Tuning a helical minibinder against a bacterial glutaredoxin

A phenylalanine in the Cys-Gly-Phe-Ser motif of this bacterial glutaredoxin marks one edge of the site. From there, a helical surface runs across small serines and nonpolar side chains to a tyrosine and some glutamates. The binder is an 87-residue minibinder that meets this surface mainly with its second and third helices.

Target sequence: MDTTQQRIIDIVKNNNVVLFVKGTEQLPMCGFSSSAISILRACGVENIFTFNVEDENVRQGIREYSNFPTFPQLYVKGEFIGGSDIMVEMYENGELQKVLNA

Starting binder: SREEEIDRFLEELRRTNPVLARLFRRLESGRLPERRARASRRLVLVILRDKLRAYLRGAGVSEEEVERLARRKARAFLRRHFGYADV

This is the structural model for those sequences.
Amino acid sequence: MDTTQQRIIDIVKNNNVVLFVKGTEQLPMCGFSSSAISILRACGVENIFTFNVEDENVRQGIREYSNFPTFPQLYVKGEFIGGSDIMVEMYENGELQKVLNA
Amino acid sequence: SREEEIDRFLEELRRTNPVLARLFRRLESGRLPERRARASRRLVLVILRDKLRAYLRGAGVSEEEVERLARRKARAFLRRHFGYADV
Repeated sequence: MDTTQQRIIDIVKNNNVVLFVKGTEQLPMCGFSSSAISILRACGVENIFTFNVEDENVRQGIREYSNFPTFPQLYVKGEFIGGSDIMVEMYENGELQKVLNA
Repeated sequence: SREEEIDRFLEELRRTNPVLARLFRRLESGRLPERRARASRRLVLVILRDKLRAYLRGAGVSEEEVERLARRKARAFLRRHFGYADV
């Protein structure tokens, strides 16, 4: 039985705002991921569950789960929202703030 | 000096951070309606401040000074590029 997909489901269902990021302990979070955190802070989000996914098998599981090839990946109330480009566009038009407050 | 180091860091960050680079290009185009441009400038400010805070903490700067420098230098940098008093 594949537990990776179940772990991903559990994470996104049990946390209101989830951000999956790619990095390691020796290489800090990339500019896309750190900027995504800053965008969420600009929306007033205080409890961001940031998961730094170091295991490539888990990273691939997340890409398959969302059908989205890159990191970061934002989930709100269990629903996949997008990556940093989508977050910027949604912030600029007010939609990100609505999703985070709904 | 610390001030010159921060200015160099912010210039490099503007060029190398892909989200900042995109935001600067959009703002510099002059094509954004003012409401969206204001939102984009706020994102620039927040990103610059957060990255500068992390940089200064890594350099051993005290929390009081980190907050003061990050706020002041990020705002000054944004004003230099876009010239708006409400930044």

Every structure and binding outcome here comes from computation, and none from experiment. Each mutant is built on and compared with the parent, meaning the best design so far. Swaps are always on the binder.

1. R22Q replaces Arg22 in helix 2, which forms salt bridges with the target's Asp85 and Glu89. Predicted affinity about matches the parent's, so the parent stays. Gln22 keeps no steady contact with the target. The bridges seem dispensable, perhaps because water competes well for charges at the rim of an interface.

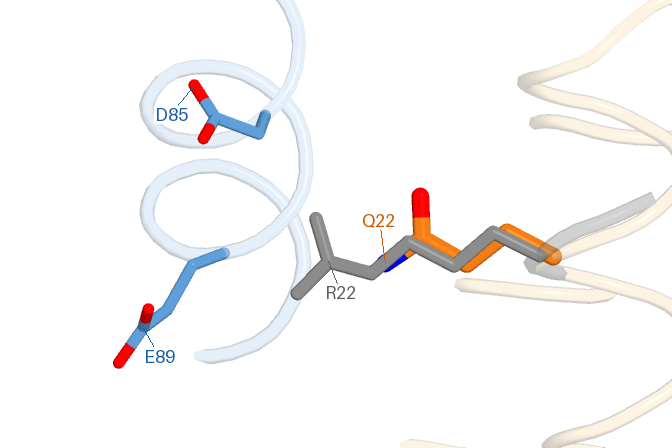
R22Q near the target's Asp85 and Glu89, with the old side chain gray, the new one orange and target residues blue. These views use one predicted model apiece and draw its polar contacts as dashes; the description keeps to bonds found in a majority of the models.

2. A76E changes Ala76 in helix 4, which has no steady contact with the target. The modelled grip neither tightens nor loosens appreciably, and the swap is dropped. Glu76 makes no lasting contact either, so the added charge probably sits too far away to matter.

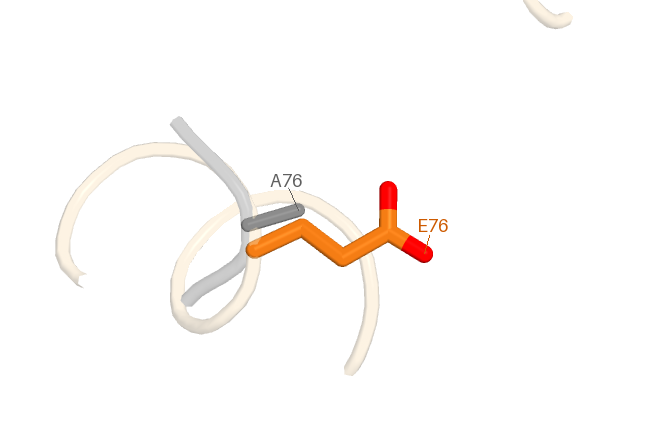
A76E, with no target residue close enough to be drawn.

3. P18F and K51M alter Pro18, which rests on the target's Gly31 and Phe32, and Lys51, which hydrogen-bonds to its Ser34. The prediction is little change in binding, and neither is kept. Phe18 meets only Phe32, Met51 leans on Ser34, and the binder's Glu12 and Asn17 now reach the target's Met29. These gains may simply offset the losses.

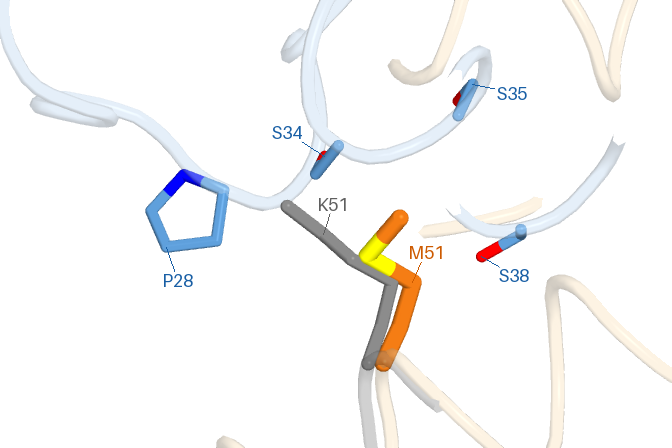
K51M beside the target's Pro28, Ser34, Ser35 and Ser38.

4. P18E and R42K change Pro18 again, along with Arg42 in helix 3, which hydrogen-bonds to the target's Tyr91. Together they are a predicted setback for binding, and the parent stands. Glu18 keeps Phe32 but loses Gly31, while Lys42 only grazes Tyr91. The binder's Val19 also comes away from the target's Phe32, and its Leu43 from Val88. Looser nonpolar packing is a plausible cause, though either swap could be responsible.

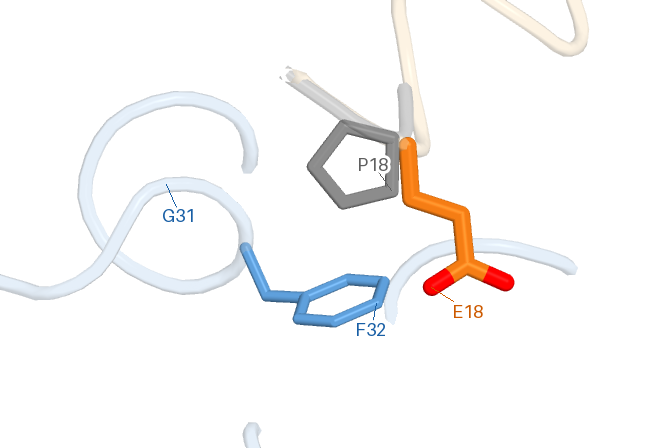
P18E next to the target's Gly31 and Phe32.

5. L32M and S40A replace Leu32, a loop residue with no steady target contact, and Ser40, which hydrogen-bonds to the target's Glu92. With both, the binder is predicted to rank above the parent, and this mutant becomes the new parent. Met32 and Ala40 only brush Glu92, but the binder's Ala39 now packs against it, while Arg22 loses its bridge to the target's Asp85. Alanine favors a helix more than serine does and may help helix 3 settle, but the two swaps cannot be separated.

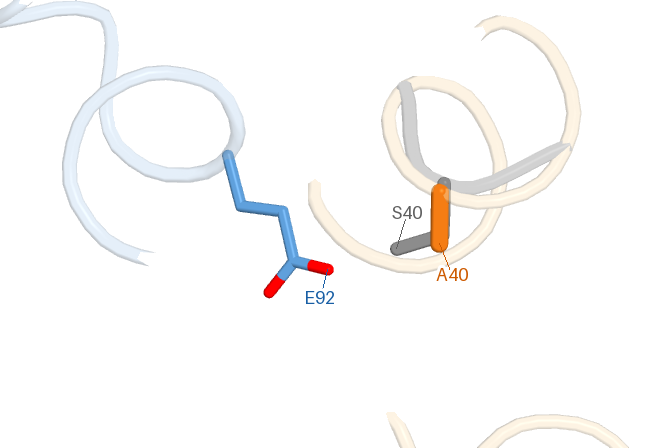
S40A beside the target's Glu92.

6. M32K and R36H change Met32, which grazes the target's Glu92, and Arg36, which in this parent forms a salt bridge with it. Computed affinity falls far below the parent's, and both are discarded. Lys32 takes over the bridge, His36 lies against the target's Glu92 and Asn93, and the binder's Arg22 pairs with Asp85 and Glu89. However, the binder's Pro18 leaves the target's Gly31, and Ile47 leaves Ser35. The new charge pairs apparently cannot make up for a poorer fit elsewhere.

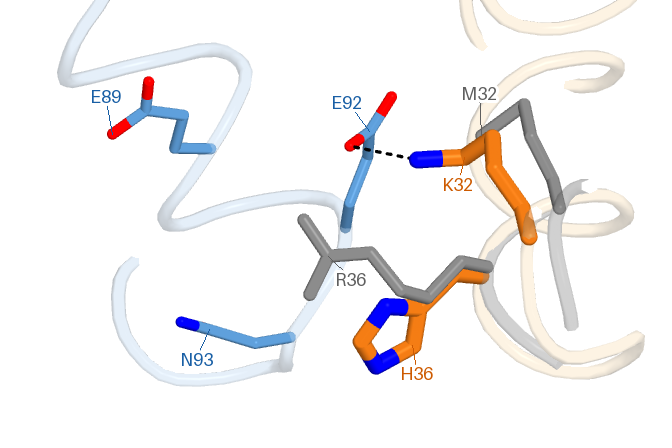
R36H and M32K near the target's Glu89, Glu92 and Asn93.

7. R22E and R36T remove Arg22, now just skimming the target's Asp85, and Arg36, the partner of its Glu92. The predicted grip loosens greatly, so the parent is retained. The mutant cannot be placed on the target with confidence, leaving no new contacts to read. Losing positive charges and adding a negative one beside an acidic patch would be expected to hurt.

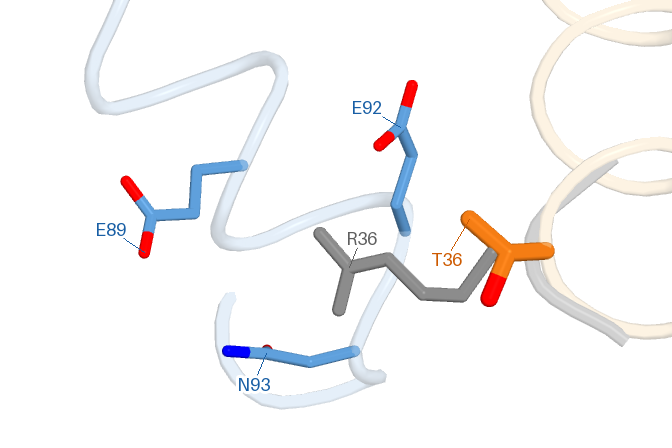
R36T, laid onto the parent's pose, near the target's Glu89, Glu92 and Asn93.

8. A39S and L43R change Ala39, which sits against the target's Tyr91 and Glu92, and Leu43, which nestles among its Ile39, Val88 and Tyr91. The result is a much worse predicted binder, and it is set aside. No reliable pose emerges. Forcing a long, charged arginine into a nonpolar patch is the likelier problem, although the serine may contribute.

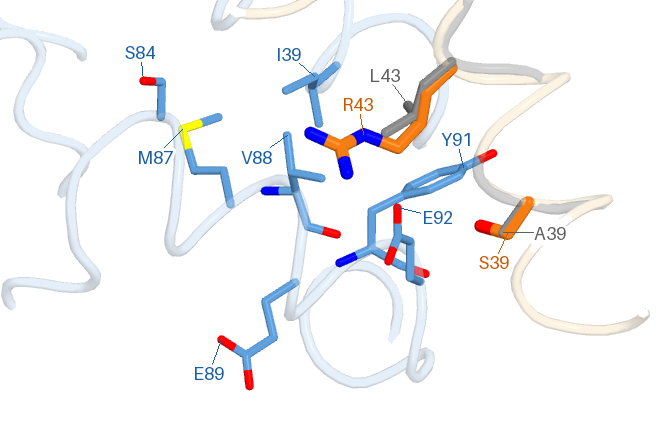
L43R and A39S, laid onto the parent's pose, with target residues including Ile39, Val88, Tyr91 and Glu92.

9. K51N shortens Lys51 in helix 3, the residue that hydrogen-bonds to the target's Ser34. On its own, the swap is a predicted improvement for binding, and the mutant takes over as parent. Asn51 has no steady contact with the target, so the contacts do not explain the gain. As the earlier methionine also suggests, this hydrogen bond is not essential.

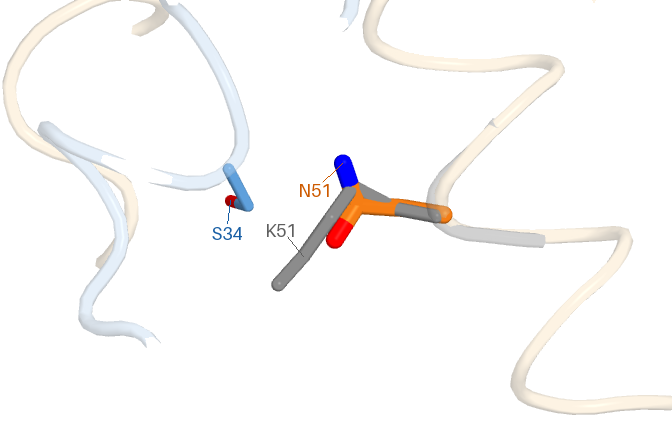
K51N near the target's Ser34.

10. V19L enlarges Val19 in helix 2, which packs against the target's Phe32 and Ser35. The binder is expected to rank far below the parent, so valine stays. Leu19 keeps both contacts and also reaches the target's Val88. Touching more does not mean fitting better: the longer side chain may crowd a space that suits valine.

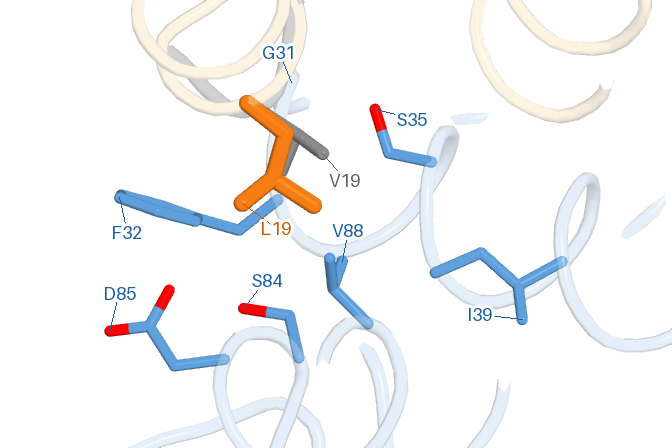
V19L among target residues including Phe32, Ser35 and Val88.

11. A39M lengthens Ala39, which lies against the target's Tyr91 and Glu92. Modelled affinity is roughly level with the parent's, and alanine is retained. Met39 touches the same residues. There seems to be room here for a flexible side chain, but little reward for it.

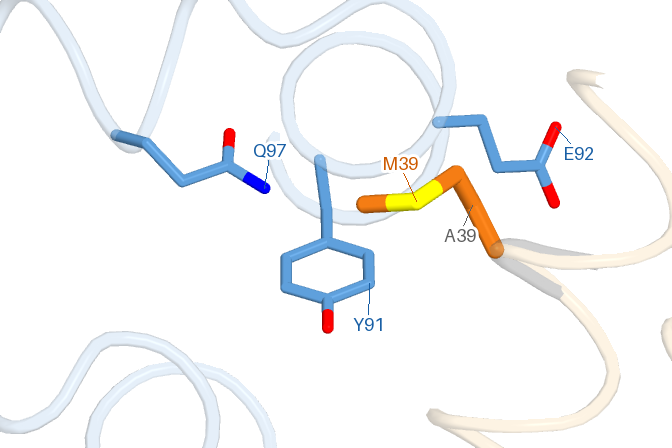
A39M beside the target's Tyr91, Glu92 and Gln97.

12. R42A and I47L change Arg42, now packed along the target's Tyr91, and Ile47, which rests on its Ser35. The computed grip loosens, and neither swap goes forward. Leu47 still meets Ser35, but Ala42 hardly reaches Tyr91, and the binder's Asp50 loses its salt bridge with the target's Arg41. Less cover for the tyrosine ring, or a slight shift of helix 3, could account for the loss.

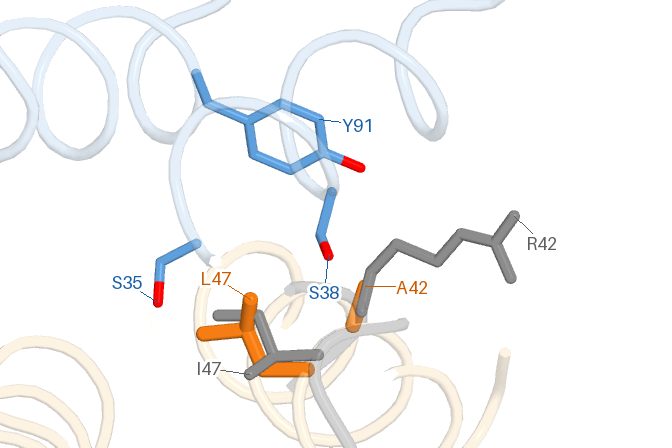
I47L and R42A with the target's Ser35, Ser38 and Tyr91.

13. R42Y changes only Arg42, the neighbor of the target's Tyr91. No real change in binding is predicted, and the parent stays. The binder's Tyr42 packs against the target's Ala42 instead. Positive charge thus seems unnecessary here. What may matter is reaching the target, which lysine and alanine scarcely do in their paired mutants.

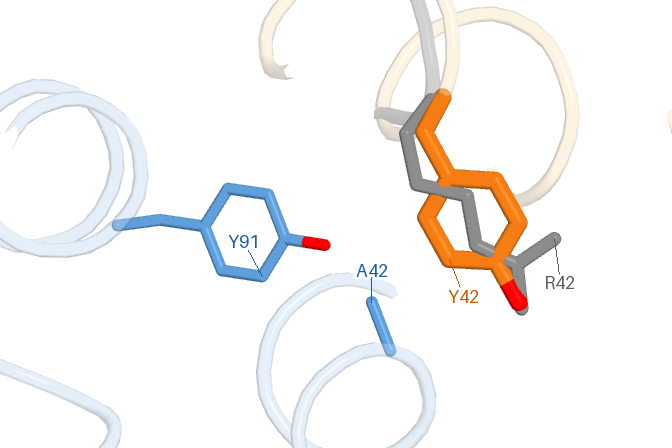
R42Y near the target's Ala42 and Tyr91.

14. D50E and S62D alter Asp50, which hydrogen-bonds to the target's Ser38 and pairs with its Arg41, and Ser62, a loop residue without steady target contact. The pair is a setback for predicted binding and is dropped. Glu50 keeps the salt bridge but loses Ser38, and Asp62 stays clear of the target. Glutamate may be too long to serve both partners, though an indirect effect of Asp62 is possible.

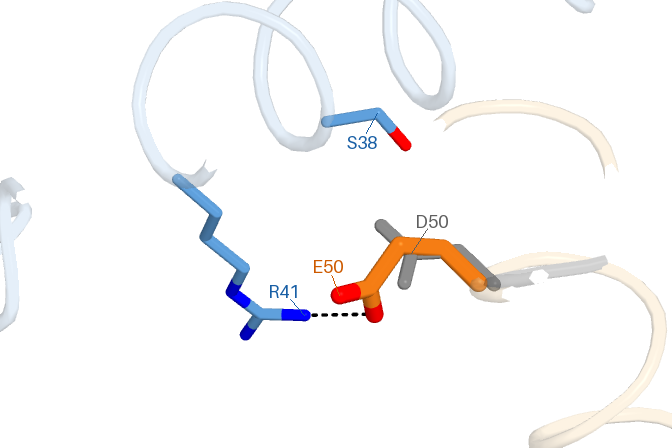
D50E beside the target's Ser38 and Arg41.

15. P18D and L23V replace Pro18, seated on the target's Gly31 and Phe32, and Leu23, which lightly touches its Val88 and Glu92. The prediction puts this binder far below the parent, which is kept. Asp18 loses Gly31, while Val23 touches much what leucine did. The binder's Ala40 settles against the target's Glu92, but Ile47 leaves Ser35. An acid may suit the nonpolar edge at Phe32 poorly, as with Glu18, and the smaller Val23 could also weaken the binder's own packing.

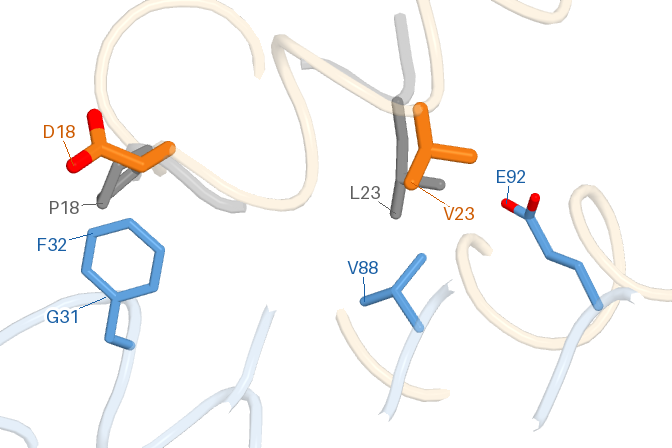
P18D and L23V with the target's Gly31, Phe32, Val88 and Glu92.

16. V19A and A40S shrink Val19, packed on the target's Phe32 and Ser35, and restore serine in place of Ala40, which grazes its Glu92. Predicted affinity drops sharply, and the parent is unchanged. Ser40 regains its hydrogen bond to Glu92, but Ala19 loses Phe32 and only skims Ser35, from which the binder's Ile47 also withdraws. Alanine probably underfills the space that leucine crowds, although undoing S40A may add to the cost.

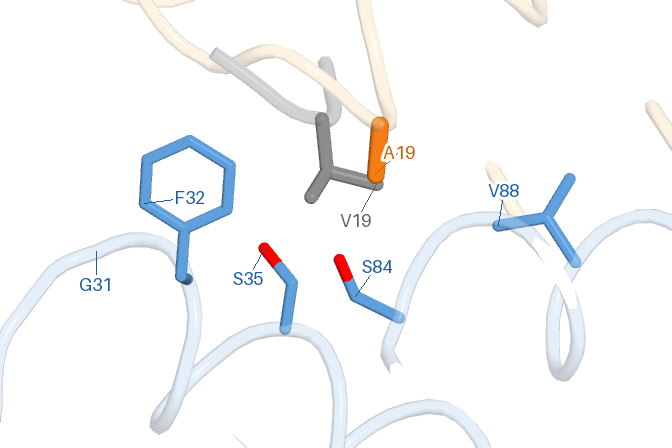
V19A among target residues including Gly31, Phe32 and Ser35.

17. R26Y and D50E change Arg26, which forms a salt bridge with the target's Glu92, and Asp50, the partner of its Ser38 and Arg41. The modelled grip loosens severely, and both are rejected. No trustworthy pose is found. Disturbing polar anchors at both ends of the site may be too much, but neither swap is tested alone.

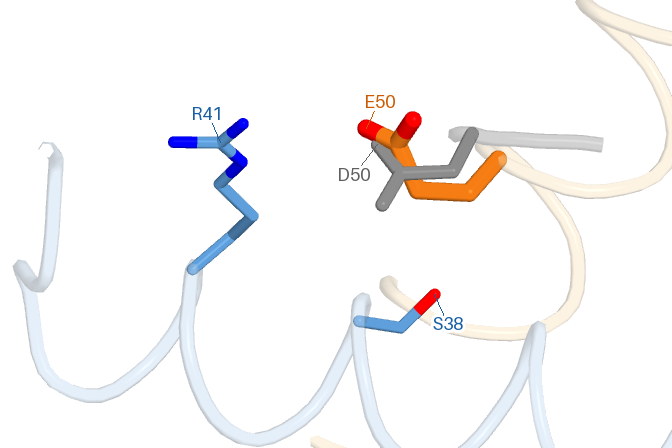
D50E with the target's Ser38 and Arg41.

The best design overall is mutant 9, which carries L32M, S40A and K51N. It is predicted to bind far better than the starting design, with a confidently modelled interface.

Final binder: SREEEIDRFLEELRRTNPVLARLFRRLESGRMPERRARAARRLVLVILRDNLRAYLRGAGVSEEEVERLARRKARAFLRRHFGYADV

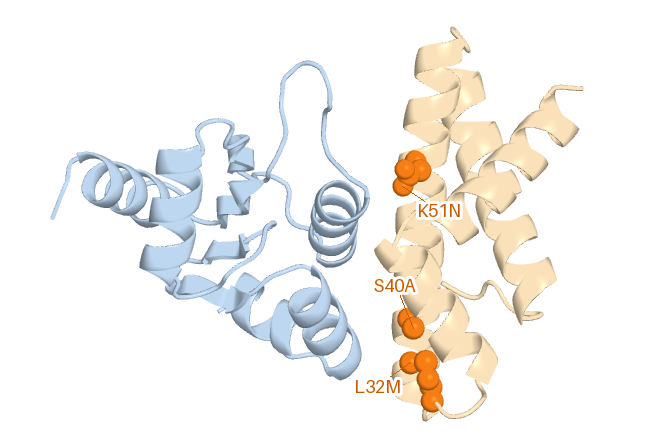
The final complex, with the target pale blue, the binder pale orange and the side chains that differ from the start shown as orange spheres.

The predictions favor a binder with a snug nonpolar center. Binder position 19 prefers valine against the target's Phe32 and Ser35, with Pro18 alongside covering Gly31. Leu43 fills the patch formed by the target's Ile39, Val88 and Tyr91, while the binder's Val46 and Ile47 lie over Ala42, Ser38 and Ser35. Position 42 takes a large side chain, arginine or tyrosine, and position 39 accepts alanine or methionine.

Around that center, the predictions favor keeping the binder's Arg26 and Arg36 facing the target's Glu92, with Arg36 also reaching Glu89. They likewise favor a short acid, Asp50, at the target's Ser38 and Arg41, and the binder's Asn17 retains its hydrogen bond to Ser35. Asparagine at position 51 and the pairing of Met32 with Ala40 do better than the starting residues, despite giving up hydrogen bonds.

The changes to avoid are resizing Val19, placing charge at position 43 or an acid at position 18, lengthening Asp50, and stripping away the arginines that face Glu92. Only the case against Leu19 rests on a single swap, so the other warnings are inferences from paired changes.